# A minibinder on the exposed strands of a DUF1653 protein

The surface this binder covers on the DUF1653 domain-containing protein from Cloacibacillus is built largely of β-strands. Their edges offer backbone hydrogen bonds, their side chains form a nonpolar patch, and charged residues lie around the rim. A ranked series of variants of a 70-residue minibinder probes this site. All structures and changes in binding described here are predicted rather than measured.

Target sequence: MDGGTISGEVFEICANIDDMTGEDLGAAMEILLGEGALDVWFEAIQMKKNRPAVKLSLLAAPGDEARLAEAVLRHTTTLGVRMNRCSRVMLARVSETVETEYGGVRIKRGLLGGEVVKEMPEYEDVRRIARENGQPLSAVRAMIAGGSGEAKRRFRHYKGGEYEYLGTARHSETEEELVLYRPLYNDSGLWVRPKTMFFENVTVEGKSVPRFEEIKD

Starting binder: GYSRDGLSAAQKLKNGILTIRIRSPDEDPDVLSKDVLMKLRFRRNGRSYVVVSVSDPDEDGFFTVRLKEE

Co-folded model of the target and the binder:
């Protein structure tokens, strides 16, 4: 086994340019990306005689370097380019769609030796879900990372204590559901009680009040 | 760019064991036992957990429970 990374090559094509406007450089970038450059960028440089200039850089896949070098010559003012053959090391990549209550989200995963070492939801899917559901991007990301991105829920017990609702537990044989919660007034641990009991009313001095009343902000 | 923190975070997510202290309410002290706890499936933030181990209860009635994401 090869140790879990992917090796390959890429070509870096560069030119120093001191006589194009920012608009013309932007137009060149769009054309070069459209012709298949893997990336295009600019760096501010000082050339001889203290001339301010731009270094244009482009990444080309193997087999595209000659064509893209010609494209740089055609679409910029440079009379020459320089090329470097670069080695690169990359994670193996997989993408899987995870179904959420708001639809599918593609998850990009980077693998090292078969182990997932990076994962990230596809930005366009996060943005789509956020737009369609009127939610901030952060809430959608939290939902994806943790299941549902529910707001913290707090309750007041009729005797006056405050508690955080944490989730549920379900008995595998009886199917009874229990509420998992914790006190906010100390650090004693977690509590459970039957879900029906948590959400029921109790009689206090002849009045029916909730055992736990949700605190809304 | 990738970072070394990303590797650590991914491994924690895959191998996390949660330890909780948990008890019955005062009104119904027999809701939990070791046998009941071993049969619970916990759900929190859209994740499900199975019980790996359960202690005897301490003097305050708390069980220590170890959970693993399923």
């Amino acid at each position: 086994m090869d140790g879990g990374t992917i090796s390959g090559e890429v070509f870096e094509i560069c030119a120093n340019i001191d006589d194009m406007t920012g608009e013309d450089l932007g137009a060149a970038m769009e054309i070069l990306l459209g012709e298949g450059a893997l990336d295009v960028w600019f760096e501010a440089i000082q050339m001889k005689k203290n001339r301010p200039a731009v270094k244009l850089s482009l990444l080309a896949a193997p087999g595209d370097e000659a064509r893209l070098a010609e494209a740089v010559l055609r679409h910029t003012t440079t009379l020459g380019v320089r090329m470097n053959r670069c080695s690169r090391v990359m994670l193996a990549r997989v993408s899987e769609t995870v179904e959420t209550e708001y639809g599918g989200v593609r998850i990009k995963r980077g693998l090292l030796g078969g182990e997932v070492v990076k994962e990230m939801p596809e930005y366009e899917d996060v943005r789509r879900i956020a737009r369609e559901n009127g939610q901030p991007l952060s809430a959608v990301r939290a939902m994806i990372a943790g299941g549902s991105g529910e707001a913290k829920r707090r309750f007041r017990h009729y005797k006056g204590g405050e508690y955080e609702y944490l989730g549920t537990a379900r008995h595998s044989e009886t199917e009874e559901e229990l509420v998992l919660y914790r006190p906010l007034y100390n650090d004693s641990g977690l509590w459970v009680r039957p879900k029906t009991m948590f959400f029921e009313n109790v009689t206090v001095e002849g009045k029916s009040v909730p055992r736990f009343e949700e605190i809304k902000d | 760019g990738y970072s070394r923190d990303g590797l650590s975070a991914a491994q924690k997510l895959k191998n996390g064991i949660l330890t909780i202290r948990i008890r019955s309410p005062d009104e119904d002290p027999d809701v939990l036992s070791k046998d009941v706890l071993m049969k619970l499936r916990f759900r929190r933030n859209g994740r499900s957990y199975v019980v790996v181990s359960v202690s005897d209860p301490d003097e305050d009635g708390f069980f220590t429970v170890r959970l693993k994401e399923e």

The binder's first strand pairs with target L190 and V192, and its second with target T168 and R170. The stretch between them passes target R193 and ends in a helix beside target H171 and E173. Throughout, positions up to 70 are the binder's and those above 100 are the target's. Each mutant is made from, and compared with, the best design so far, called the template.

## The paired strands and adjoining loops

Relative to the starting template, the mutant with R21L, S24T and G46Y is predicted to bind worse. In the template, R21 hydrogen-bonds to the backbone of target S188 and pairs with L190, S24 grazes W191 and V192, and G46 has no lasting contact. The mutant cannot be placed reliably on the target, so its contacts offer no explanation and no single change can be blamed.

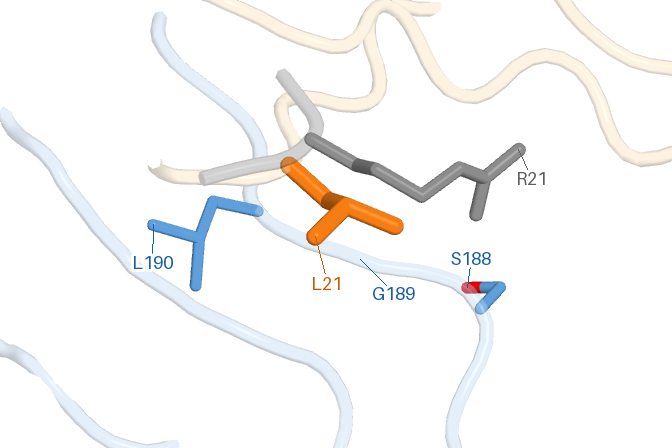
R21L near target S188, G189 and L190, overlaid on the template's pose, with the old side chain gray, the new one orange and target residues blue. These views use one predicted model apiece and draw its polar contacts as dashes; the description keeps to bonds found in a majority of the models.

Predicted affinity after R21E, R44H and N45D stands below that of the template. These changes reverse the charge beside target S188, replace an arginine resting on L166 and add an acid near S148. The shift toward negative charge may matter, but the mutant's position on the target is again uncertain.

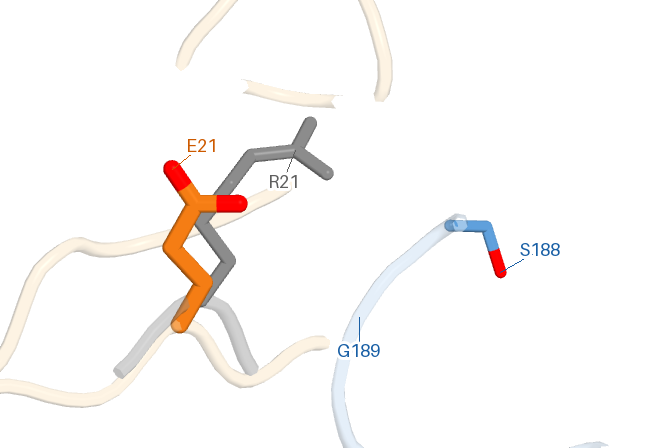
R21E beside target S188 and G189, with the mutant overlaid on the template's pose.

R43F gives a complex that is expected to be tighter than the template's. The backbone hydrogen bond to target T168 persists, and the new ring lies against R170. An aromatic face is plausibly a better neighbor for that arginine than another positive charge. The binder also shifts, bringing its D28 into a salt bridge with target R193. R43F is carried forward.

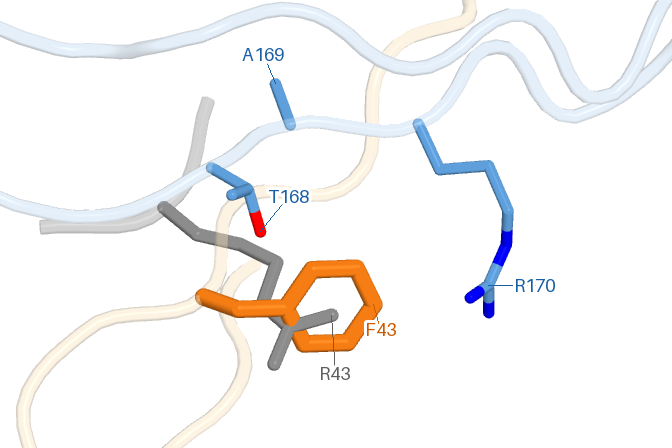
R43F with target T168, A169 and R170.

With D28A, the binder is predicted to outperform the template by a wide margin. Alanine gives up the salt bridge to target R193 but stays against M197 as the binder resettles. A small nonpolar group may suit methionine better than a carboxylate, which is costly to strip of water, and binder E27 already supplies R193 with a counter-charge. D28A joins the template.

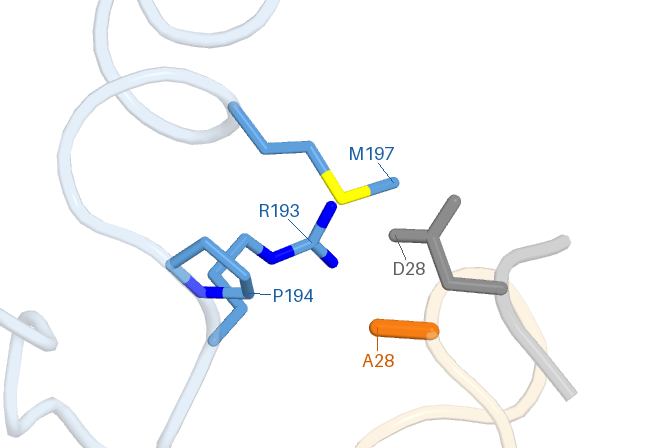
D28A with target R193, P194 and M197.

## The nonpolar patch and its charged rim

Relative to this template, L40T is predicted to bind worse. Leucine fits against target A169, H171 and L178, whereas the shorter, more polar threonine only brushes A169, R170 and H171. New contacts from binder V36 to H171 and from F43 to T168 apparently fail to repay the lost packing.

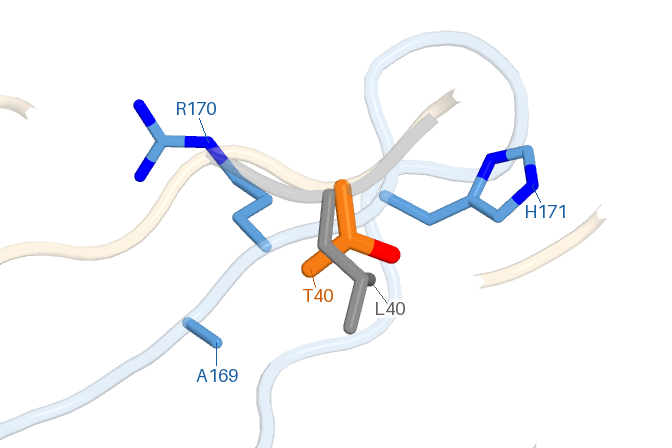
L40T near target A169, R170 and H171, with the template overlaid on the mutant's pose.

Computed affinity after E27L stands far below that of the template. There the glutamate hydrogen-bonds to target H157 and forms salt bridges with R193 and R211. Leucine can do neither and merely skims K159 and R193. The binder moves, and its P25 leaves R193. This basic cluster appears to need an acidic partner.

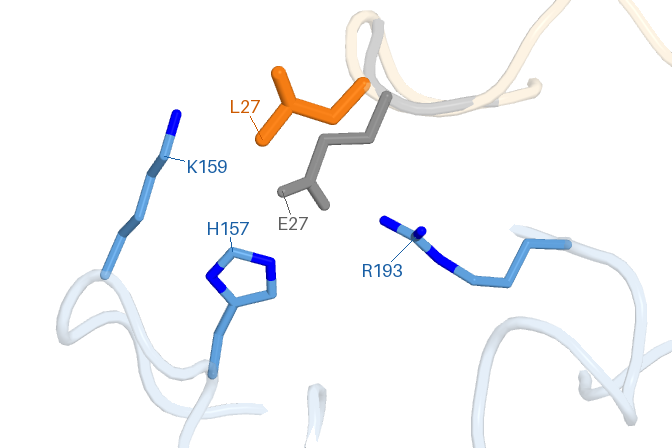
E27L near target H157, K159 and R193, with the template overlaid on the mutant's pose.

Together, L13E, E27S and R44K give a complex that is modelled as much looser. Position 13 makes no steady contact either way. Serine scarcely reaches target R193 and M197, while lysine loses the hydrogen bond that R44 makes to the L166 backbone, along with most of its packing. Removal of the acid at 27 is a likely cause, though this mutant does not isolate it.

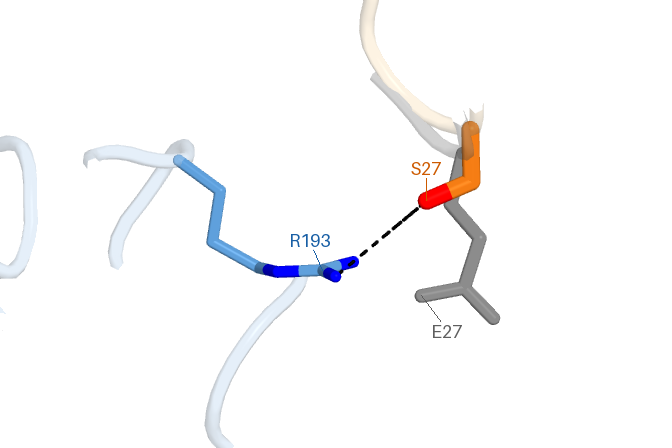
E27S beside target R193, with the template overlaid on the mutant's pose.

With K39R, the binder is expected to perform like the template. Despite a shift in pose, arginine reproduces the lysine's packing against target H171 and E173, its backbone hydrogen bonding with S172 and its salt bridge to E173. Either cation seems to serve, and the template keeps K39.

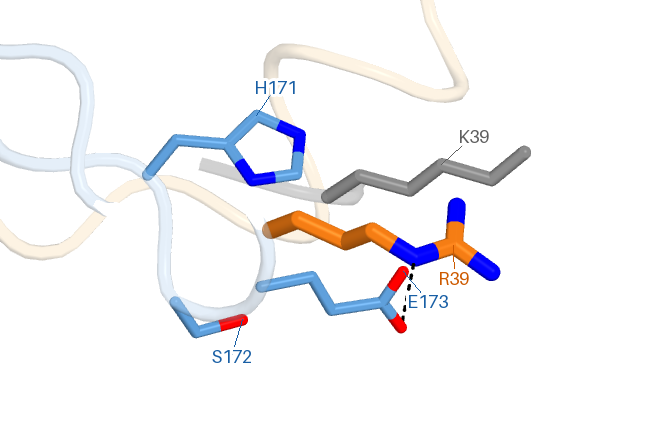
K39R with target H171, S172 and E173.

Relative to the template, the mutant with R21T, E27Y and R44F is predicted to bind far worse. Threonine retains the pairing with target L190 but drops the bond to S188, and phenylalanine leaves L166 for L180. Tyrosine lies against R193 and M197 without the glutamate's polar links. The result fits a need for charge at 27, although each change may contribute.

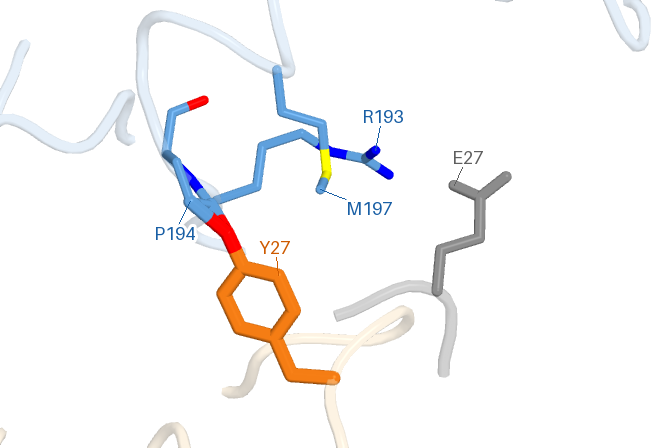
E27Y near target R193, P194 and M197, with the template overlaid on the mutant's pose.

Modelled affinity after E27F alone falls far below the template's. The ring rests on target R193 and M197, but the salt bridges and the bond to H157 disappear. As the binder shifts, its P25 parts from W191 and R193, and its V31 from P194. A ring beside arginine, helpful at 43, seems a poor trade where it displaces a complementary charge.

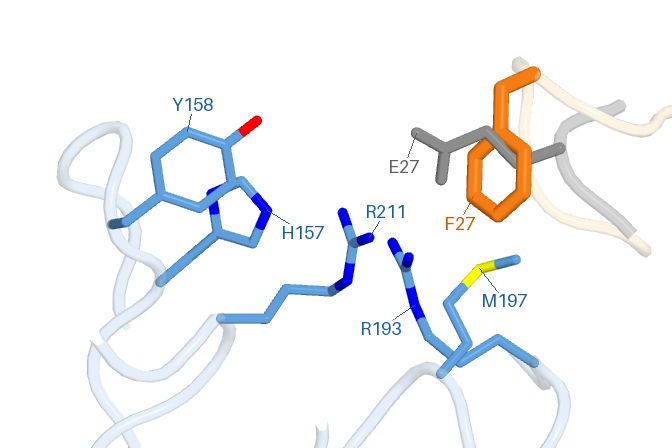
E27F among target H157, Y158, R193, M197 and R211.

## The strand ends and the N-terminal loop

R23W makes a complex that is expected to be much looser than the template's. Old and new residues alike pair with target L190 and V192 and lean on W191. In the shifted pose, binder S24 gains a hydrogen bond to the V192 backbone while P25 loses touch with R193. These modest differences do not explain so large a drop.

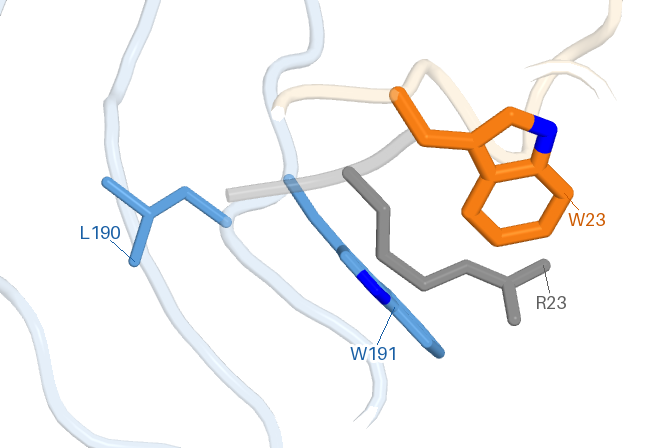
R23W with target L190 and W191.

With Q11L, L13E and R44L, the binder is predicted to outperform the template. L44 trades the arginine's contacts with target L166 for packing against G167 and L180. L11 now covers L166, where glutamine had no steady contact, and E13 stays clear of the target. The pose shifts, setting binder Y2 against E119, M120 and P121, while R23 leaves W191, P25 leaves R193 and E27 loses its bridge to R211. The leucines may cover the nonpolar patch more fully, but the credit cannot be divided. All three changes are carried forward.

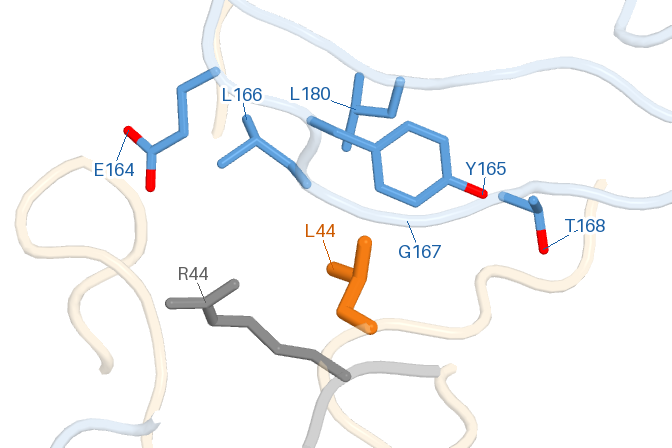
R44L beside target E164 through T168 and L180.

Relative to the new template, the mutant with R4Q, D5N and A28L is expected to bind about the same. Position 4 remains free of the target, and position 5 gives up only a faint touch on G146 and S148. L28 meets R193 and M197 just as alanine does, with minor exchanges of packing elsewhere. Extra bulk at 28 seems tolerated without benefit, and the template is unchanged.

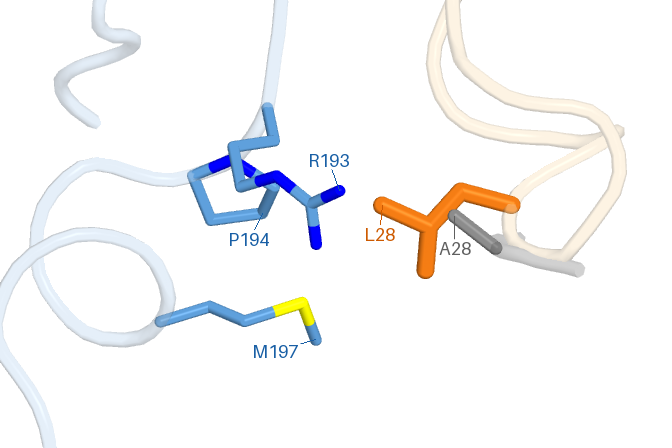
A28L with target R193, P194 and M197.

Predicted affinity after R41V stands level with the template's. Position 41 binds target R170 from backbone to backbone, which valine, a residue well suited to strands, also does. The side chain appears to matter little, and R41 stays.

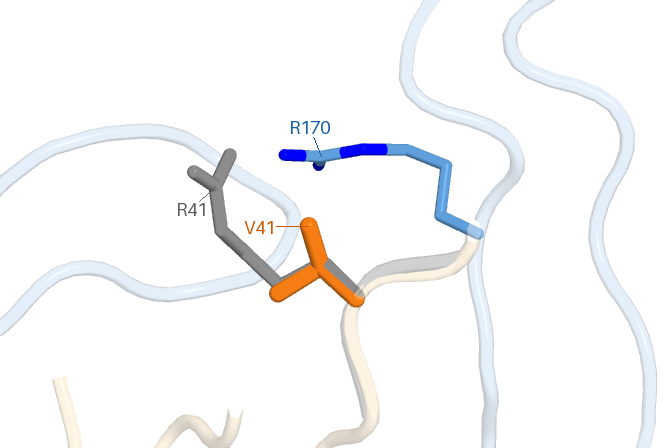
R41V beside target R170, with the template overlaid on the mutant's pose.

R23L, L44M and F62Q together yield a complex that is computed to be far looser. L23 keeps the strand pairing and touches target W191, while M44 holds L180 but not G167. Q62 replaces the ring's packing across S188, G189 and W191 with a hydrogen bond to the S188 backbone. Binder Y2 also moves from its patch to K152. Losing the ring at 62 or the arginine at 23 could be responsible, but their effects are not separated.

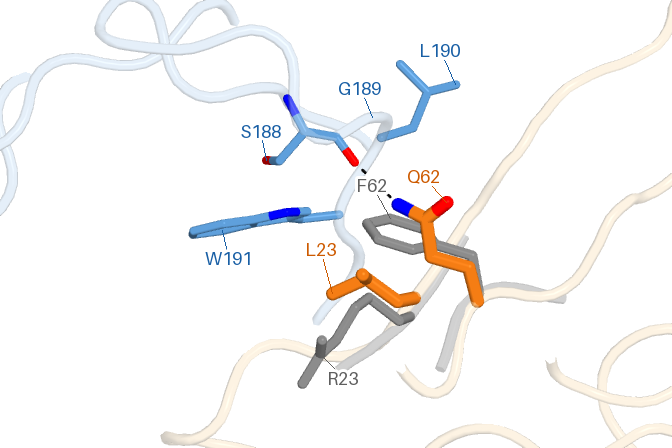
R23L and F62Q with target S188, G189, L190 and W191.

## The N-terminus and the second strand

With R4P, the binder is expected to perform like the template, which keeps R4. Neither side chain engages the target steadily. Binder Y2 comes away from target E119, M120 and P121 at no evident cost, suggesting that this peripheral contact adds little.

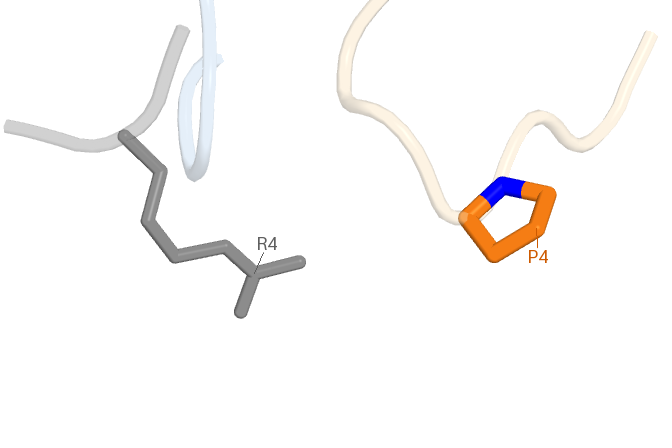
R4P, with the template overlaid on the mutant's pose and no target residue close enough to draw.

Relative to the template, L40N is predicted to bind far worse. Asparagine sits against target A169, R170 and H171 and even hydrogen-bonds to the H171 backbone, but it loses L178. Binder A28 and Y2 also shed some packing. As with threonine, the likely lesson is that a polar group cannot replace a hydrophobic side chain long enough to reach L178.

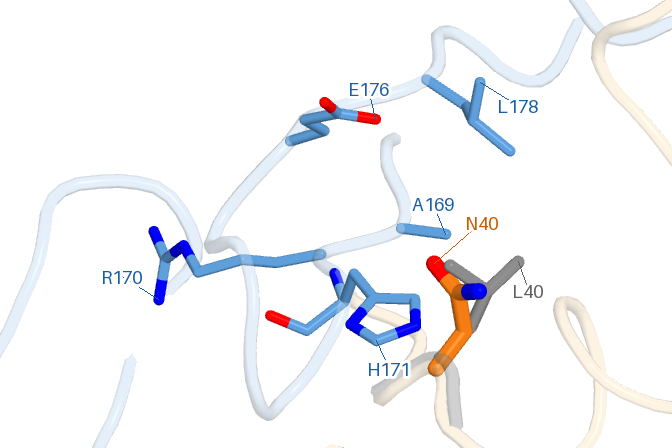
L40N among target A169, R170, H171, E176 and L178, with the template overlaid on the mutant's pose.

Computed affinity after G1A is level with the template's, and the change is not retained. Neither terminal residue has a stable target contact. Binder Y2 again leaves E119, M120 and P121 without apparent penalty.

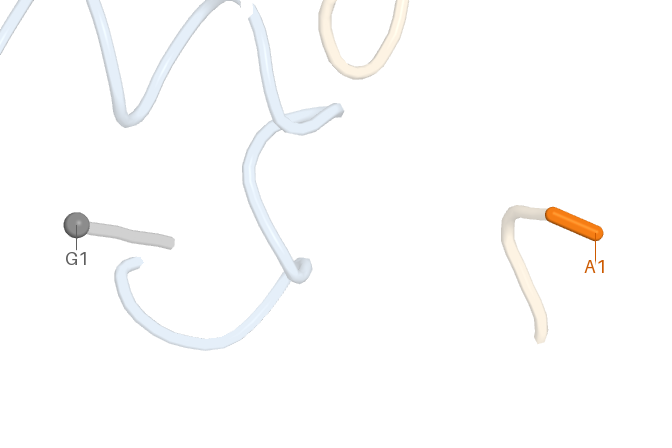
G1A, with the template overlaid on the mutant's pose and no target residue near enough to show.

## The interface as a whole

The best design of the series carries Q11L, L13E, D28A, R43F and R44L, and is predicted to bind far better than the starting binder.

Final binder: GYSRDGLSAALKEKNGILTIRIRSPDEAPDVLSKDVLMKLRFFLNGRSYVVVSVSDPDEDGFFTVRLKEE

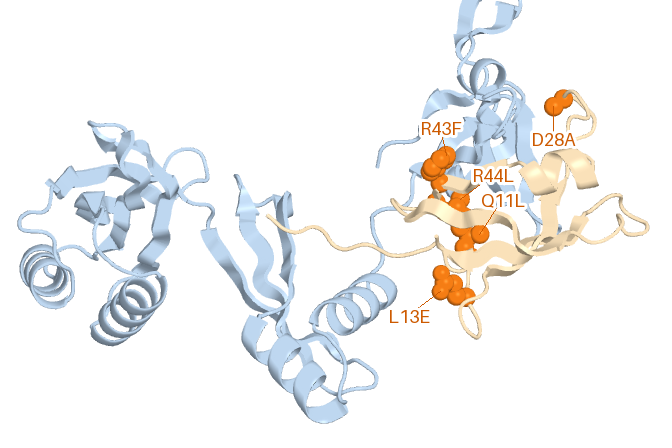
The final complex, with the target pale blue, the binder pale orange and side chains that differ from the start as orange spheres.

The predictions favor a binder that pairs its backbone with the target's strands, through positions 21 and 23 on one side and 41 and 43 on the other. Among side chains, the clearest preferences are for glutamate at 27, facing target R193, and leucine at 40, spanning A169, H171 and L178. They also favor an aromatic ring at 43 against R170 and a nonpolar residue at 28 against M197, where alanine is enough. Leucines at 11 and 44 and phenylalanine at 62 look suitable, though the evidence comes only from combined changes.

There is latitude at positions 1, 4 and 41, and either lysine or arginine can face target E173 from 39. The predictions argue against an uncharged residue at 27, aspartate at 28, a short polar residue at 40 and tryptophan in place of arginine at 23. They also caution against valuing a salt bridge or hydrogen bond for its own sake, since at 28 and 40 nonpolar packing is predicted to serve better.